# Binding a helix-and-loop site on methanol dehydrogenase

How do you hold on to a surface that mixes charge, grease and bare backbone? That is the problem at this site on methanol dehydrogenase from Betaproteobacteria. Covering its hydrophobic side chains means taking water away from polar neighbours, which then need new partners.

Here is the target: MLGTIGGTRAADAPLYTVVDGNKVDSNTIKGWHTWRAMACERCHGANQEGLVGPALVDSLKVLTKEQFKTTVLLGRMEKGMPNFNGSKQVVENIDFLYAFLKGRSDGAIKPGRLEEIK

And here is our starting design, a 93-residue minibinder: GEPFDEESLALLEEIFEIVEELFGDRGEKFRRFVRFVRGVLEDIKRGHPHRKIFVWQAYVFFKRYVEEAGISPSDPKVRRALELFEKLLERIQ

The predicted pose of the binder on its target:
Amino acid sequence: MLGTIGGTRAADAPLYTVVDGNKVDSNTIKGWHTWRAMACERCHGANQEGLVGPALVDSLKVLTKEQFKTTVLLGRMEKGMPNFNGSKQVVENIDFLYAFLKGRSDGAIKPGRLEEIK
Amino acid sequence: GEPFDEESLALLEEIFEIVEELFGDRGEKFRRFVRFVRGVLEDIKRGHPHRKIFVWQAYVFFKRYVEEAGISPSDPKVRRALELFEKLLERIQ
């Protein structure tokens, strides 16, 4: 089955790979697990559509990867976004979290549960 | 995660009632905060592993939304909610 290659073109390794909208590469699935483990949905919505925190499906259209990582790792404590630089899981998987969220923002990864490409 | 004890849940339930009273009629942005606090209460009743950070987030957002709504920091409901939040945060340390 042909998958969608996203985020990066031709000569570079893709940011994520998606098949059927809900099957993703092994790194991107770690991003989704990190999303769930850190309960990001409480503030950003179960489908990244926003609540008290911004809609990440929109934010990732304009944030660079480095801006995203800085925001997540340093947080915005006075605004209720924790700093995650103390979380080993987030620090080790931040690139994968970005891949998952970018895939959602691009529309290539559908809302809901994901599976790993076998 | 272990669920909160009955007193902590009662504090959070009173906080939610105040939040709804202060923000329920102020438009969509503030209704989103009401929904957020309701979600926090439900997650905590289920013993969610991040329940302590959710309480802290609700406290930070409450202060921000009071300011954004233009509600006086001397408002009796605001003062009561802040007292309840501080008591709750101490209990769940």

Every structure and binding effect here is computed by a model, not measured.

The binder's second helix lies against target R42, C43, L51 and V52, while its third reaches across to target M77 through P82. I will always flag target residues; the rest are the binder's. Each design is made from the best so far, which I call the working design.

## Around the target's arginine

Upon F54→W, the complex is predicted to form about as readily as before. In helix 3, F54 rests against target A39 and R42. The larger tryptophan keeps the arginine contact but gives up the alanine, and we stay with phenylalanine.

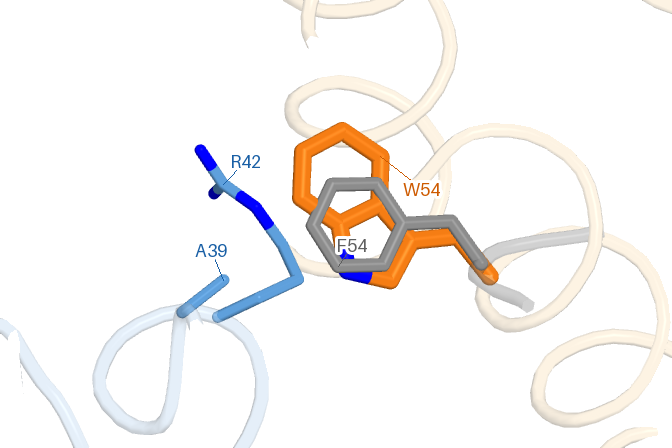
F54→W beside target A39 and R42, with the old side chain gray, the new one orange and target residues blue. Each close-up shows one of several predicted models, with close polar atoms joined by dashes; some don't hold up in repeat predictions, and the text doesn't count them.

What G39→L does, basically, is boost predicted binding. Glycine in helix 2 hardly reaches target R42, whereas leucine lies against it. The benefit could come from that contact, or simply from replacing a flexible glycine within a helix. This becomes the working design.

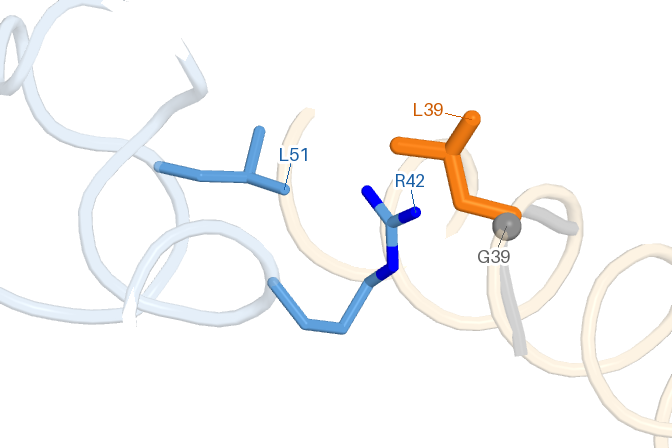
G39→L with target R42 and L51.

Honestly, the F36→Y mutant looks like a step backward in the model. Either ring sits against target R42, C43, L51 and V52, but V40 now loses target R42 and F61 loses target G80. Perhaps making room for the hydroxyl shifts both helices. We keep F36.

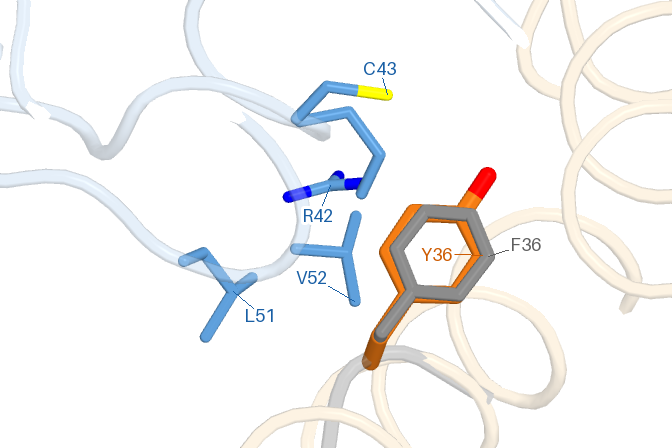
F36→Y among target R42, C43, L51 and V52.

With R32→N + V40→L, computed binding comes out weaker than for the working design. Both sit in helix 2. Asparagine still meets target L51, but leucine loses valine's contact with target R42. That suggests a poor fit at position 40, though we cannot separate the two edits.

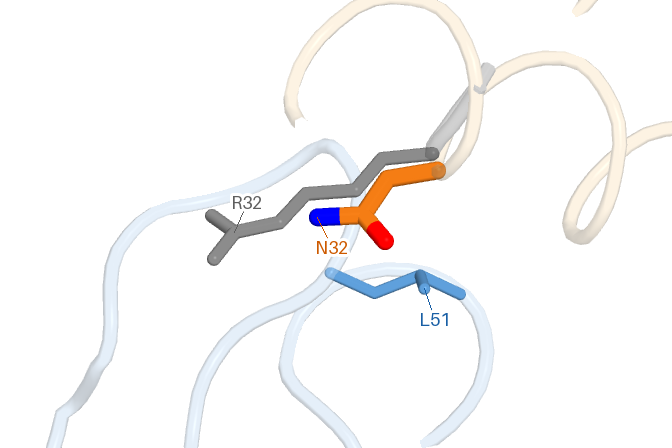
R32→N beside target L51.

## Across the two binding helices

Compared with the working design, the binder carrying I53→T shows a gain in predicted affinity. Both side chains only graze target P82 from helix 3, so the contacts don't explain it. A smaller, more polar residue may suit this marginal position. We carry T53 forward alongside L39.

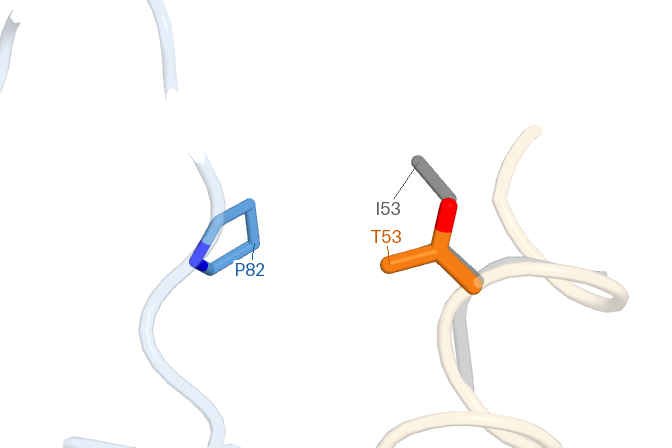
I53→T near target P82.

The D43→W variant is expected to bind far less avidly than the working design. The aspartate in helix 2 forms a salt bridge with target R42; with tryptophan, the model cannot place the binder reliably. Trading a complementary charge for a bulky neutral ring is the likely cause. D43 stays.

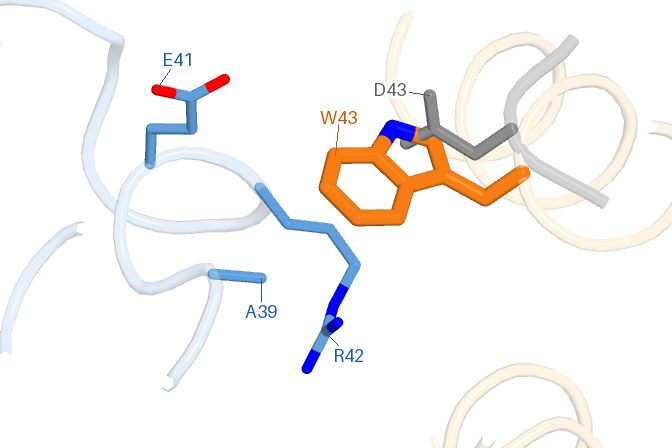
D43→W with target A39, E41 and R42.

Upon F33→Y, the modelled complex forms about as readily. Both rings reach from helix 2 to target V52, so the hydroxyl seems tolerated here without adding anything. The working design keeps F33.

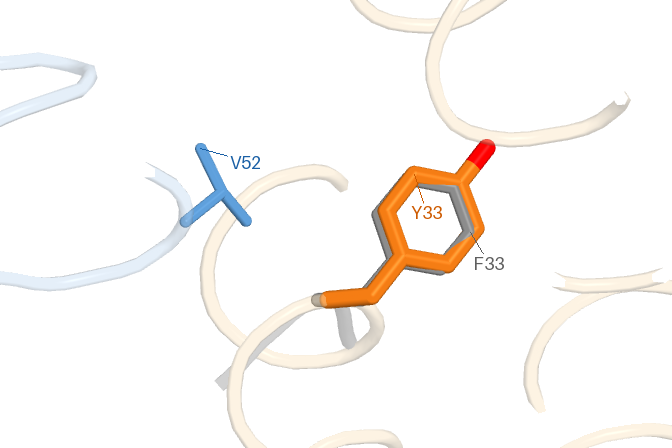
F33→Y beside target V52.

What L39→G + H48→N does is reduce predicted binding. Glycine gives up most of leucine's contact with target R42, loop position 48 loses its faint touch on target A39, and V60 comes off target K79. This fits glycine being unfavourable at 39, although the loop edit may contribute. Neither is kept.

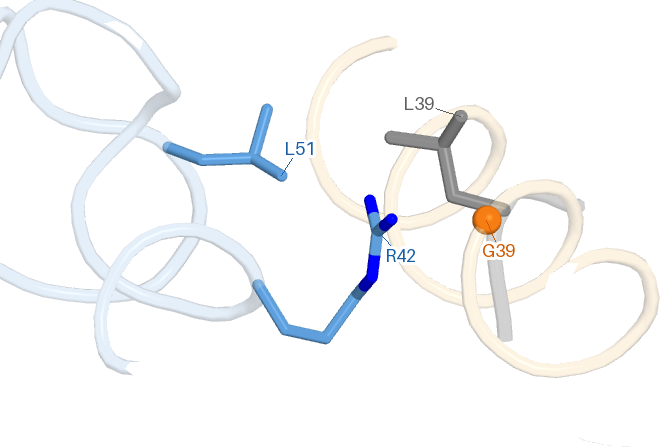
L39→G with target R42 and L51.

Frankly, the F36→Y + F54→R + R64→E mutant looks like a large step backward in the prediction. No dependable bound arrangement emerges, so we can only reason from the old contacts. Both rings lay against target R42, and R64 hydrogen-bonded to the backbone of target K79. Tyrosine at 36 was already unfavourable alone, and arginine at 54 might repel the target's arginine, but we cannot divide the blame.

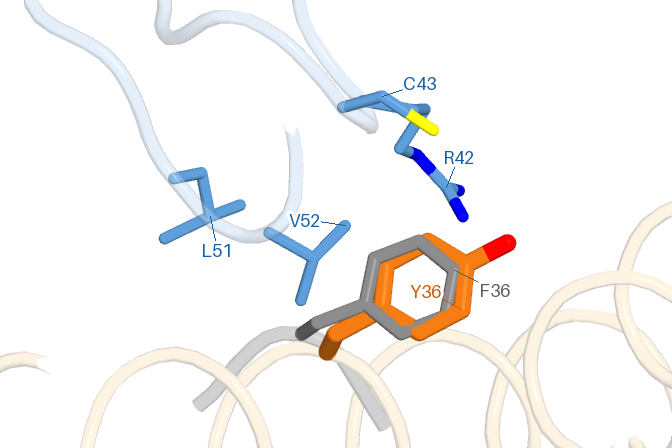
The F36→Y edit with target R42, C43, L51 and V52.

With F61→R + Y65→H, predicted binding comes out weaker than for the working design. From helix 3, F61 spans target V52 and G80. Arginine keeps the valine contact and hydrogen-bonds to its backbone, but leaves the glycine, while histidine loses tyrosine's light touch on that valine.

The changes spread. R64 gains a hydrogen bond to the backbone of target E78, but V40, H50 and W56 lose target R42, M38 and G80 respectively, and R46 approaches the like charge of target R42. Apparently the new hydrogen bonds don't pay for the disruption.

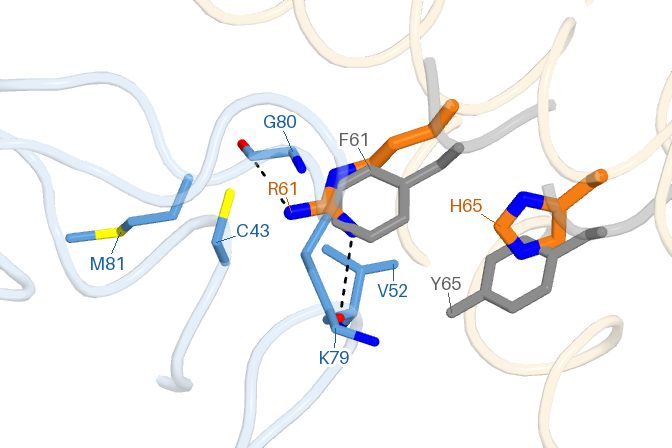
F61→R + Y65→H with target V52, K79 and G80 among the surrounding residues.

Compared with the working design, the binder carrying L39→S shows essentially no change in computed affinity. Serine only brushes target R42, while F61 picks up target K79 and Y65 settles against target V52. Those contacts may compensate, or leucine's advantage may lie mostly in not being glycine. We keep L39.

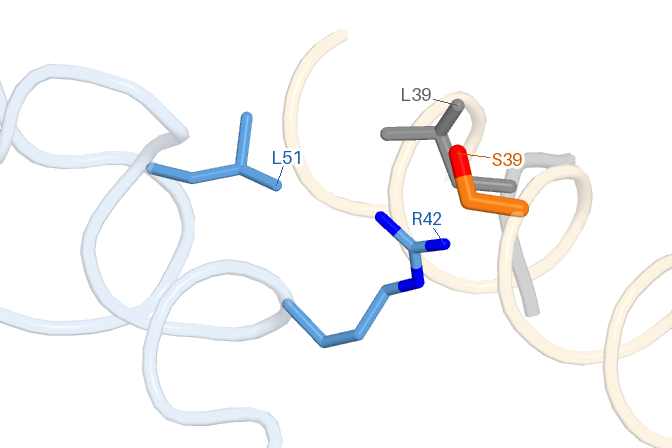
L39→S with target R42 and L51.

## Along the third helix

The A58→V + Y59→K variant is predicted to bind more avidly than the working design. Neither position holds a lasting contact with the target before or after, so any explanation is indirect, perhaps involving the binder's own packing or surface charge. Both edits join the working design.

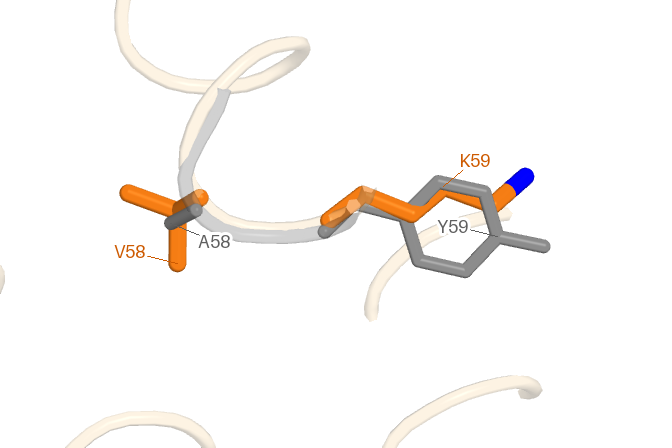
A58→V + Y59→K, with no target residue close enough to draw.

Upon K52→R + V55→I, the complex is expected to form less readily. These are conservative edits, one preserving positive charge and the other a branched hydrophobe. Neither old nor new side chains steadily engage the target, so the contacts leave this loss unexplained. We drop both.

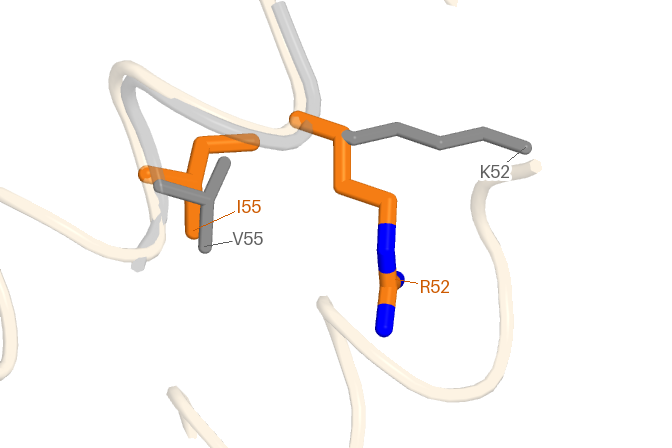
K52→R + V55→I, with no target residue near enough to show.

What F54→M does, basically, is sharply reduce modelled binding. Phenylalanine presses against target A39 and R42, and methionine merely skims them. Since tryptophan was tolerated, I infer that this position needs a flat aromatic face against the arginine, something a flexible hydrophobic chain cannot supply.

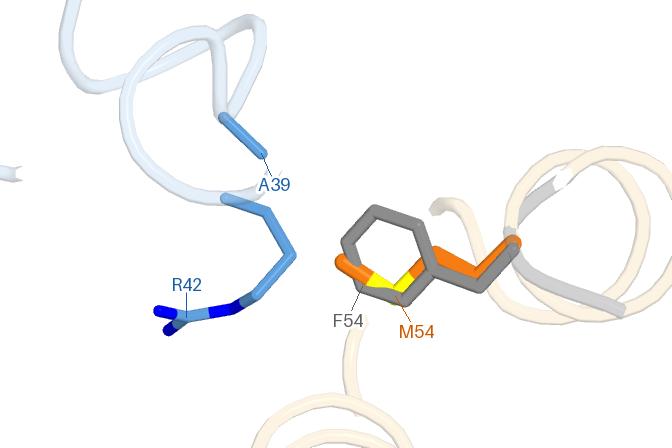
F54→M beside target A39 and R42.

## Around the target's leucine and valine

Honestly, the R32→I + F33→L + F54→Y mutant looks like a setback for predicted binding. Isoleucine keeps target L51 and adds target V52, but leucine at 33 loses that valine. Tyrosine holds target R42 while letting go of target A39. Either loss could matter, and the working design stands.

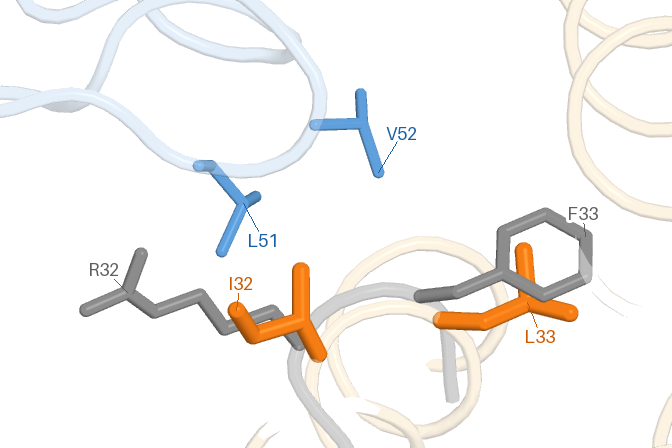
R32→I + F33→L beside target L51 and V52.

With R32→K + L39→E + F61→Y, computed binding comes out weaker. All three positions keep their packing partners, glutamate adds a salt bridge to target R42, and tyrosine adds a hydrogen bond to the backbone of target K79. The contacts alone don't explain the result; perhaps stripping water from the new polar groups costs more than their bonds return.

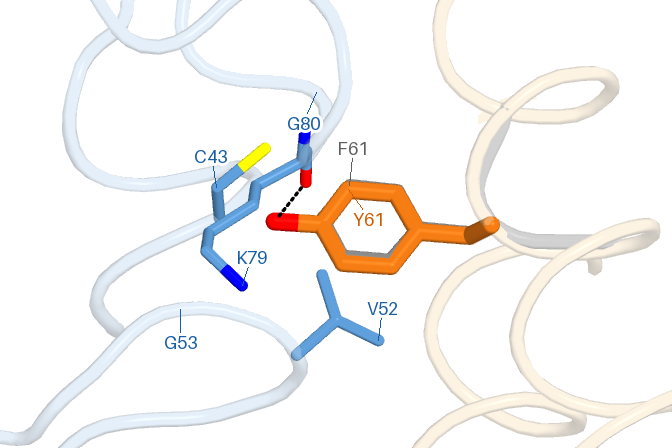
F61→Y with target C43, V52, G53, K79 and G80.

Compared with the working design, the binder carrying R32→K + F33→I + K87→E shows a gain in predicted affinity. Lysine lies against target L51 as arginine did. Isoleucine only grazes target V52, where phenylalanine had packed, and Y65 now leans on that valine. Position 87, in helix 4, reverses its charge with no steady target contact either way. Repacking or altered charge could be responsible, and all three edits go forward together.

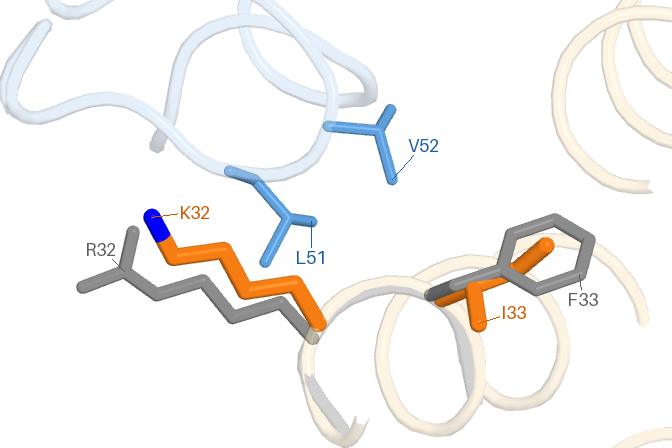
R32→K + F33→I beside target L51 and V52.

## The interface as a whole

The best design overall carries R32→K + F33→I + G39→L + I53→T + A58→V + Y59→K + K87→E. It is predicted to bind far better than the start, with a confidently modelled interface.

Here is its sequence: GEPFDEESLALLEEIFEIVEELFGDRGEKFRKIVRFVRLVLEDIKRGHPHRKTFVWQVKVFFKRYVEEAGISPSDPKVRRALELFEELLERIQ

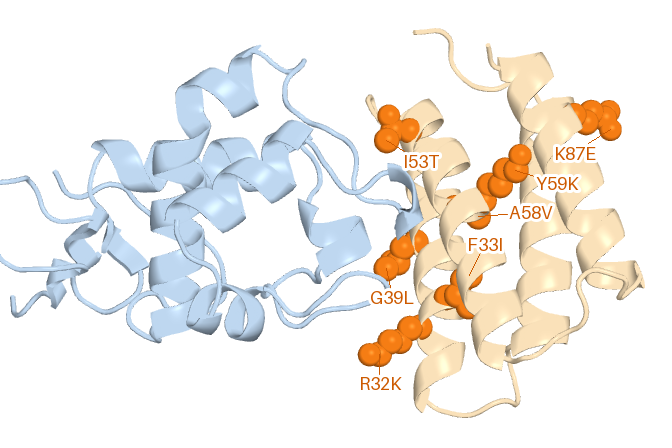
The final complex, with the target pale blue, the binder pale orange and side chains that differ from the start as orange spheres.

So what does this target want? The predictions favour surrounding target R42 with a carboxylate at binder position 43, an aromatic ring at 54 and phenylalanine at 36. Valine at 40 adds packing, and at 39 leucine and serine serve about equally.

Next door, K32 and R35 cover target L51, while F36, F61 and Y65 cover target V52. W56 and V60 lie along the target's M77 to P82 stretch. H50, Q57 and R64 supply hydrogen bonds to the backbone of target A37, G80 and K79 respectively, though none was edited alone.

The predictions argue against glycine at 39, tyrosine at 36, methionine at 54 and a bulky neutral ring at 43. Designs that added polar bonds at 39 or 61, always alongside other edits, also fared worse. What they favour is preserving the central salt bridge and aromatic packing while exploring the margins and positions off the interface, where even modest edits can move predicted binding in either direction.